The target is a putative F420-dependent enzyme from the Terrabacteria group. Its site joins a lysine-rich stretch to a helix and loop where small hydrophobic side chains lie among arginines.

Target sequence: MHHQAPLTETEMTFVRHQRVARLATSDAQGTPHAIPVCYAFDGQRFYTPLDEKPKSVSPTRLQRVRNIQARPEVALLIDQYEDDWSHLGYVQVHCHAELIDPGHEAHAHALKLLRVRYVQYRAMLLEQQPVIMLTPTRISAWGPALNNQSKGE

The starting design is a 69-residue minibinder: NELTAEELFREFWAAIKYWLSDDDDDGPPSKEEVLERLRIIIKRNHRDGFINDEEFRKLMERLAREAAQ

A model of the two together, with the target as the first chain:
């Protein structure tokens, strides 16, 4: 199923139940880059923090940051795998990515949402780091896991 | 999350040590750095509603015991 944003109710329920997503970005030459990320969703946008240690690397040196600055069109893939394939499903969210700084009005909102879902973030001083804000544009979804509540084939 | 106060203290301690560490510098943060950051984090979590008054009291008592060592 392919459609324009927003996510459907079934898709929102699915993405809220998962714990890890894959964030796909590309560099200026189109070379793909994908990493696992923690995320939060507020019904309109996704948020994922730059949770690299502040002393180890500057946020602007991260490959995903450079990629987003060069090419803000990204994808967020959220999936469920079980050996019982009647429980498979995924939601792929095409997004416009923005790096939001601590002064941005959505920054505190994003950190609160992330800290609800991940206790580890409650002990990290993320207030001085950017957050990646992901605005959905297009959704691709598939699988029995998305159809569990309705009669289907 | 059903973490006890002791488990939450240990989670916060471990996360702060990880977050403040620098692989290219002097290694792990000092006990004093961790304790100062932990005080800030406990107060923030209480203010933000992630821990209640009883959890806050237990965590602050646990912090004081660690500082006294």

On the target, the lysine-rich stretch spans E52 to S56, and the helix and loop run from K112 to E127. Each mutant is made from the best design so far, the incumbent, and compared with it. All structures and binding outcomes here are computed, and none has been measured.

## Mutant 1: D22→Y + F50→E

Both are binder loop residues: D22 lies against target K55, and F50 against target R115, V116 and R122. Predicted affinity is lower, and the binder has no reliable placement. Glutamate might seem suited to arginines, but it probably cannot replace a ring lying on their aliphatic stems. The change at D22 may also contribute.

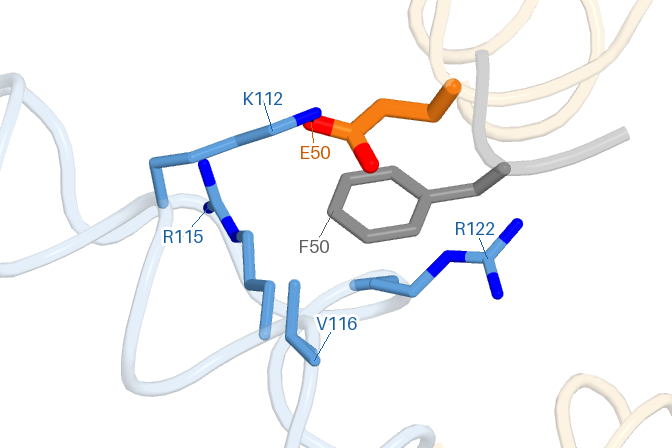
F50→E near target K112, R115, V116 and R122, with the old side chain gray, the new one orange and target residues blue. Here and below, any dashes link polar atoms that lie close in one sampled model; the discussion ignores those that don't recur across predictions.

## Mutant 2: L20→Q + F50→Y

L20, in binder helix 1, makes a backbone hydrogen bond to target K55, while F50 covers target V116 and the flanking arginines. The predicted effect is negative. Q20 holds no lasting contact, Y50 keeps the arginines but leaves V116, and binder D22 and D23 let go of the target lysines. New contacts with target V119, Q120 and R122 apparently do not compensate, and either mutation could be responsible.

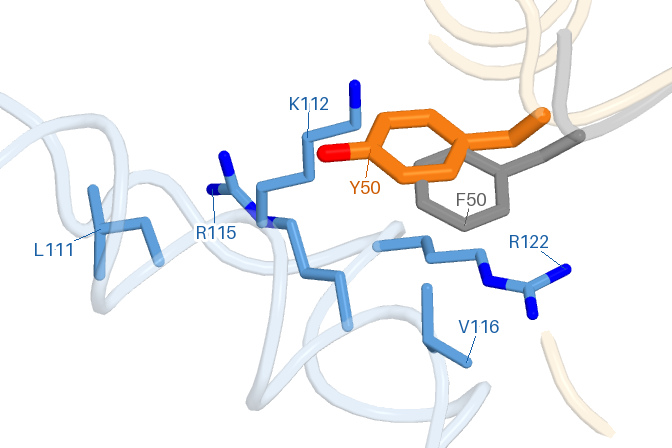
F50→Y with target L111, K112, R115, V116 and R122.

## Mutant 3: I41→F

I41, in binder helix 2, rests on target A123. With phenylalanine, predicted affinity is much lower, and no dependable binding mode emerges. An alanine lets the binder approach closely, so there is probably no room for a ring.

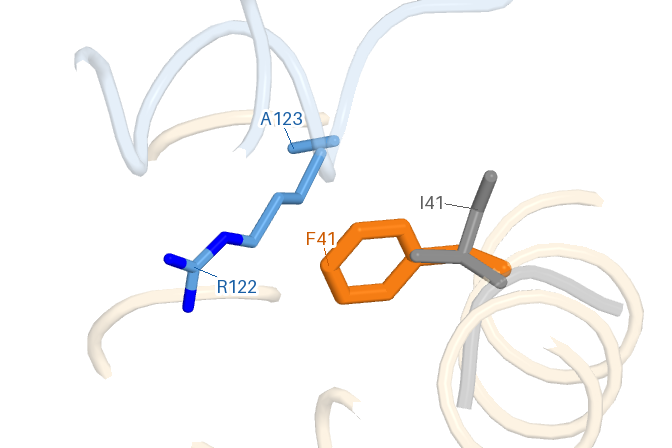
I41→F beside target R122 and A123.

## Mutant 4: W19→E

W19, in binder helix 1, spreads across target D51 to P54, M124 and L126. Predicted affinity is essentially unchanged, and the incumbent stays. E19 touches only target P54; binder Y18 loses target M124 and S21 loses target K53, while I41 gains target L125. An acid near the lysines may offset the lost packing, but the contacts alone do not explain the tolerance.

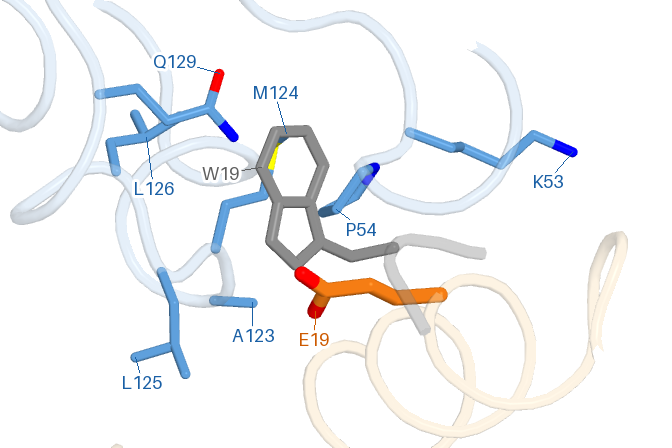
W19→E with target K53, P54, A123 to L126 and Q129.

## Mutant 5: L3→F

L3, in the binder's N-terminal loop, has no persistent partner on the target. Here the predicted effect is positive, and F3 is carried forward. The ring settles on target V119, probably reaching a hydrophobic surface that leucine cannot cover well.

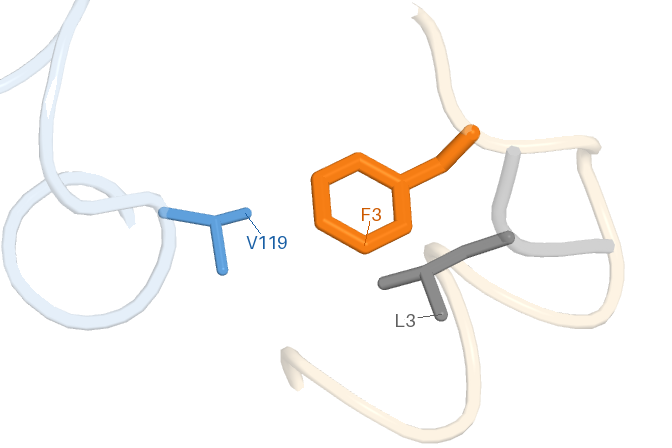
L3→F next to target V119.

## Mutant 6: F3→I + L8→F

Binder F3 sits on target V119, which L8 in helix 1 only grazes. Predicted affinity comes out far lower. Neither new side chain holds the target, and binder E11, A15 and Y18 lose target V119, Q120 and M124, respectively. Despite gains elsewhere, this suggests that helix 1 is displaced, through either mutation or both.

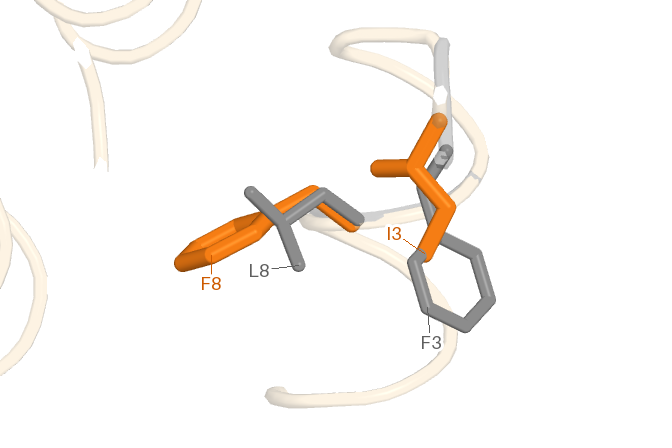
F3→I + L8→F, with the old binder laid onto the new pose and no target residue close enough to draw.

## Mutant 7: G27→D

G27 lies in the loop between the binder's helices, without a regular target contact. Predicted affinity is higher, making this mutant the incumbent. D27 forms a salt bridge and a backbone hydrogen bond with target K55. Binder L20 also bonds to K55, D22 bonds to target K53, and D25 takes over the K53 salt bridge from D23. The added acid appears to fit the loop more closely around the lysines.

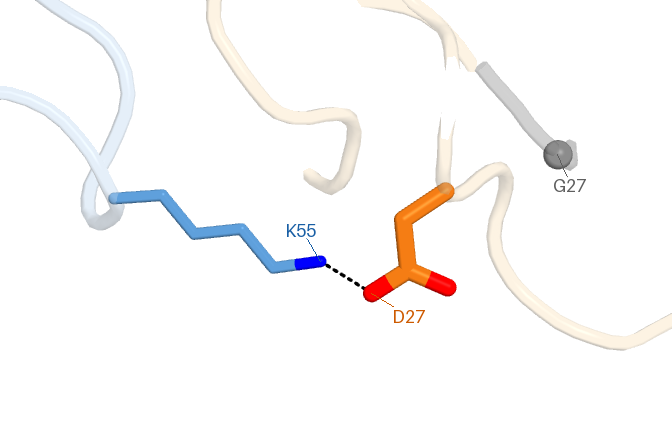
G27→D beside target K55.

## Mutant 8: L8→F

Binder L8, at the fringe of target V119, now changes alone. The predicted effect is strongly negative. F8 finds no stable contact, and binder F3, A15 and Y18 come away from target V119, Q120 and M124, although new contacts form with target K53 and R115. The ring probably disturbs the seating of helix 1, which could also account for mutant 6.

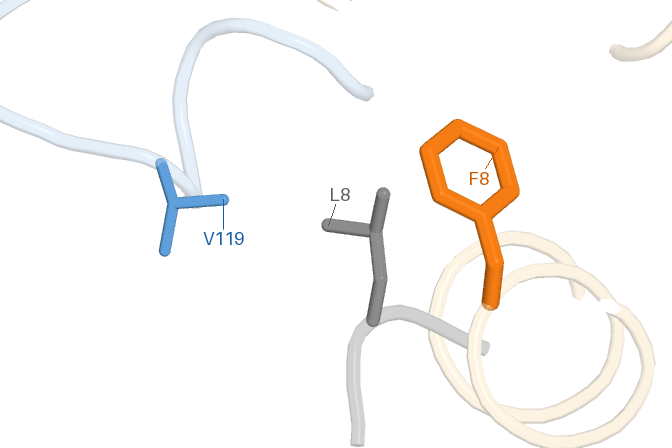
L8→F with target V119.

## Mutant 9: L20→R + I41→L

Binder L20 has its backbone hydrogen bond to target K55, and I41 meets target A123. Predicted affinity is much lower for the pair, and the complex cannot be modelled with confidence. Arginine may be repelled by the target lysines, or leucine may fit worse than a β-branched residue; the two effects cannot be separated.

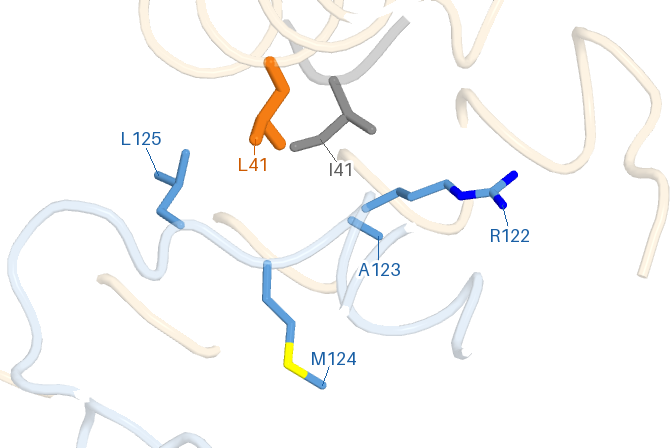
I41→L with target R122, A123, M124 and L125.

## Mutant 10: E6→D

E6, early in binder helix 1, does not engage the target steadily. The predicted effect is neutral, so the incumbent keeps E6. D6 is equally unengaged, and a new hydrogen bond from binder D23 to the backbone of target V57 brings no evident benefit.

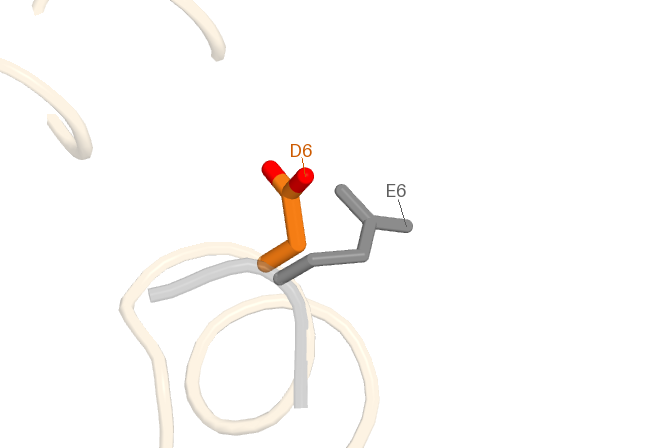
E6→D, with no target residue near enough to show.

## Mutant 11: Y18→Q + R44→W

Y18, in binder helix 1, leans on target K53 and M124. R44, in helix 2, sits near the like charge of target R115, makes a salt bridge with target E127 and hydrogen-bonds to the target backbone at R122 and M124. The predicted effect is large and negative. Q18 retains only K53, W44 trades the polar network for packing on target L125, and binder D25 loses its salt bridge. Uncovering M124 and adding bulk in helix 2 are both plausible causes.

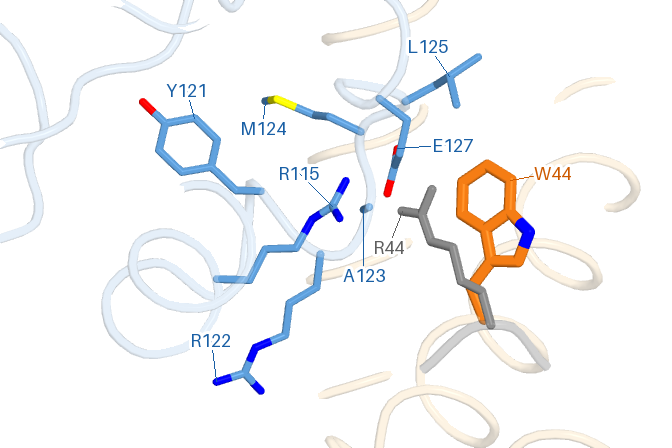
R44→W among target R115, Y121 to L125 and E127.

## Mutant 12: R44→K

Binder R44, which links target E127 and the nearby backbone, is exchanged for the other strongly basic residue. Predicted affinity barely moves, and the incumbent stands. K44 preserves the salt bridge and remains near target R115, but lacks the backbone hydrogen bonds, which therefore seem dispensable.

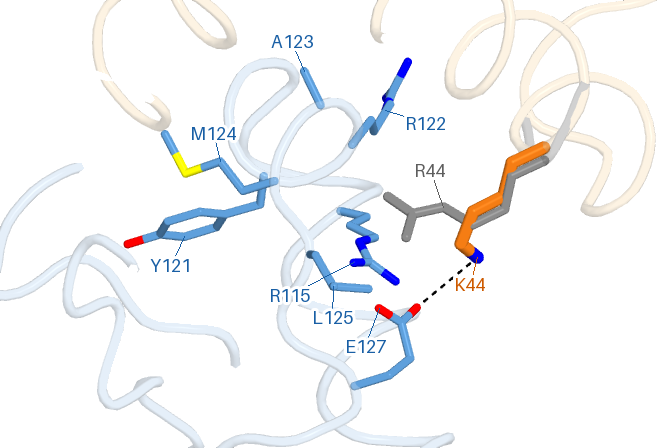
R44→K among target R115, Y121 to L125 and E127.

## Mutant 13: E6→D + I41→V

Binder E6 has no settled contact, whereas I41 presses on target A123. Together the mutations give higher predicted affinity, and both are kept. D6 stays free and V41 still meets A123; binder S21 gains a hydrogen bond to target K53 as D27 loses its salt bridge. Since E6→D alone is neutral, valine is the likelier contributor, perhaps by keeping the β-branch with less bulk.

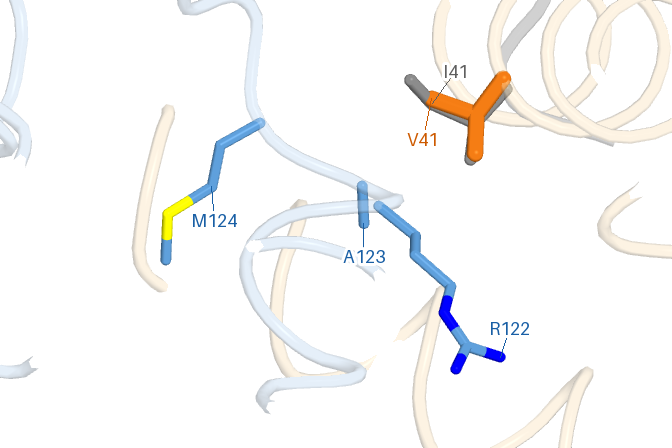
I41→V with target R122, A123 and M124.

## Mutant 14: F12→M + D23→T

F12, in binder helix 1, lies over target R122 and A123, and loop residue D23 touches and hydrogen-bonds to target S56. Predicted affinity is far lower. M12 merely brushes its former partners, and T23 only skims target K53 and S56. Both parts of the interface appear to loosen, so neither mutation can be singled out.

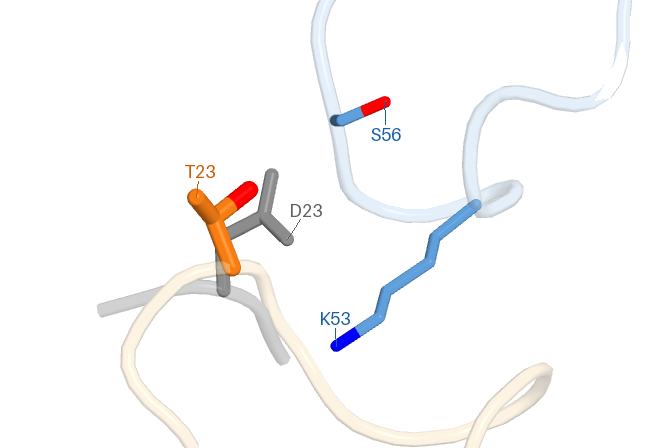
D23→T near target K53 and S56.

## Mutant 15: S21→D

S21, in the binder's central loop, hydrogen-bonds to target K53. The mutation has a negative predicted effect. D21 makes a salt bridge with K53, but the backbone bond from binder L20 to target K55 disappears. In a loop already so acidic, geometry may matter more than another charge.

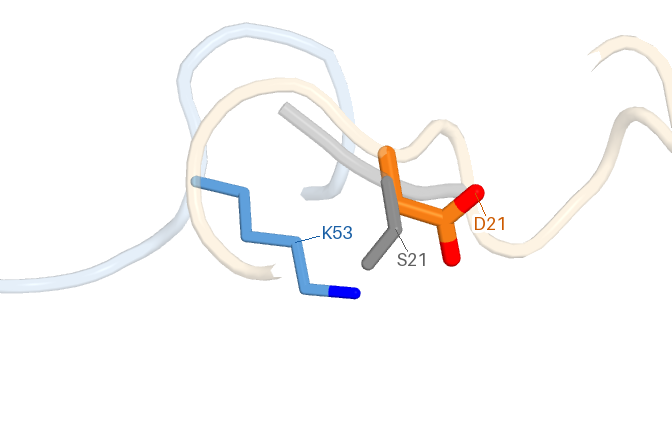
S21→D beside target K53.

## Mutant 16: E11→Q

E11, in binder helix 1, lies against target V119. With the amide, predicted affinity is lower. Q11 touches V119 too, so the contacts offer no explanation; losing negative charge opposite a basic site is one possibility.

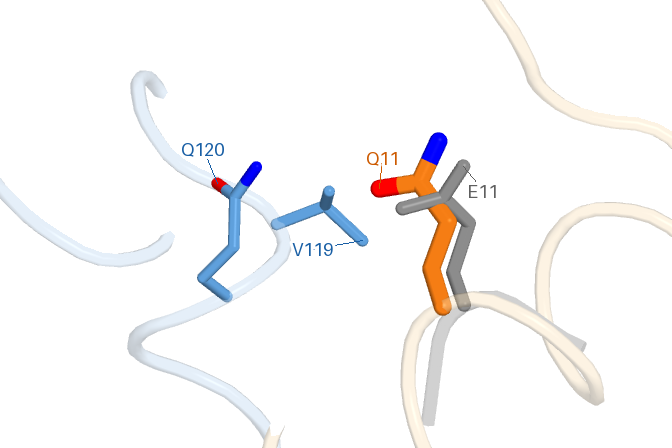
E11→Q with target V119 and Q120.

## Mutant 17: R44→D

This reverses the charge of binder R44, the partner of target E127 and of the backbone at R122 and M124. Predicted affinity stays about level, and the mutation is not kept. D44 has no lasting contact, binder F12 loses target A123 and S21 loses target K53, while D27 regains its salt bridge to target K55. Relief of repulsion from target R115 may help balance the losses.

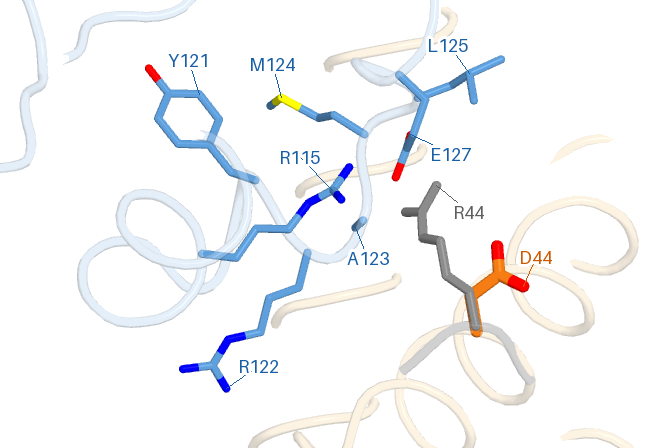
R44→D among target R115, Y121 to L125 and E127.

## Mutant 18: W19→Y + R44→K

Binder W19 spans target D51 to P54, M124 and L126, and R44 holds target E127 and the neighbouring backbone. The predicted effect is positive, and both mutations enter the incumbent. Y19 rests on target K53, P54 and M124 and hydrogen-bonds to the backbone of L125, while K44 keeps the salt bridge. Binder F12 shifts from target A123 to V119, S21 loses its hydrogen bond, and D48 nears the like charge of E127. R44→K alone is neutral on an earlier incumbent, so tyrosine's new bond is the more plausible source of the gain.

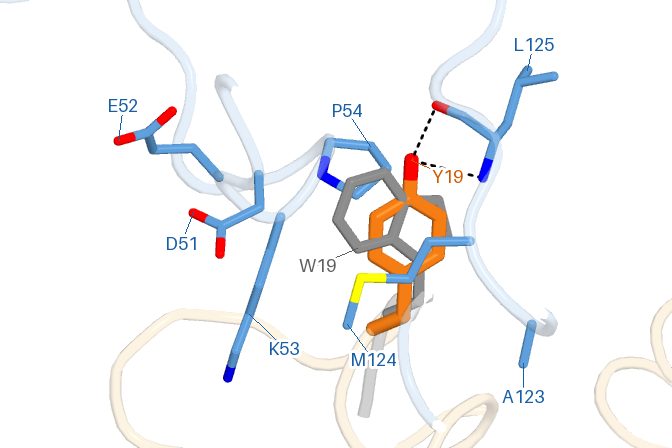
W19→Y with target D51 to P54 and A123 to L125.

## The final design

Mutant 18 is the best overall, with much higher predicted affinity than the start and a confidently modelled interface. It carries L3→F + E6→D + W19→Y + G27→D + I41→V + R44→K.

Final sequence: NEFTADELFREFWAAIKYYLSDDDDDDPPSKEEVLERLRIVIKKNHRDGFINDEEFRKLMERLAREAAQ

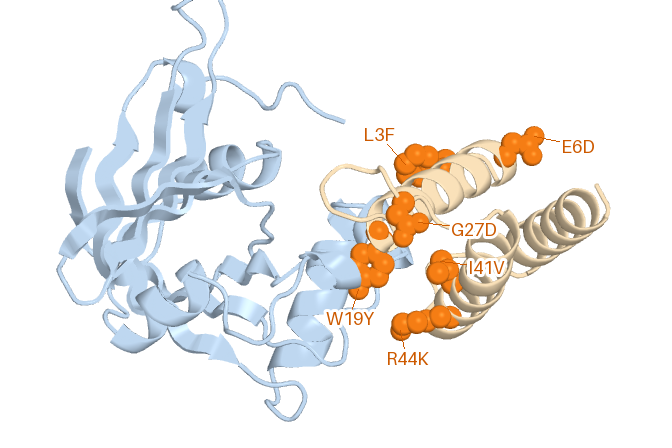
The whole final complex, with the target pale blue, the binder pale orange and side chains that differ from the start as orange spheres.

## What this target wants

The predictions favor hydrophobic cover along the target helix: binder F3 on V119, F12 on V119 and R122, and F50 on V116 and the adjacent arginines. They also favor binder Y18 and Y19 bridging target K53 and M124, with Y19 bonding to the target backbone. The case for F12, Y18, Y19 and F50 rests on paired mutations. Opposite target A123, binder position 41 does best with a small β-branched residue such as valine.

Facing target K53, K55 and S56, the predictions favor an acidic binder loop, including D22, D23 and D27, with its backbone hydrogen bonds intact. Binder position 11 prefers glutamate to glutamine, while position 44 tolerates either charge despite its conspicuous contacts.

The binder changes to avoid, by these predictions, are phenylalanine at position 8 or 41 and an extra aspartate at 21. Replacing L20 is also suspect, though it is never tested alone.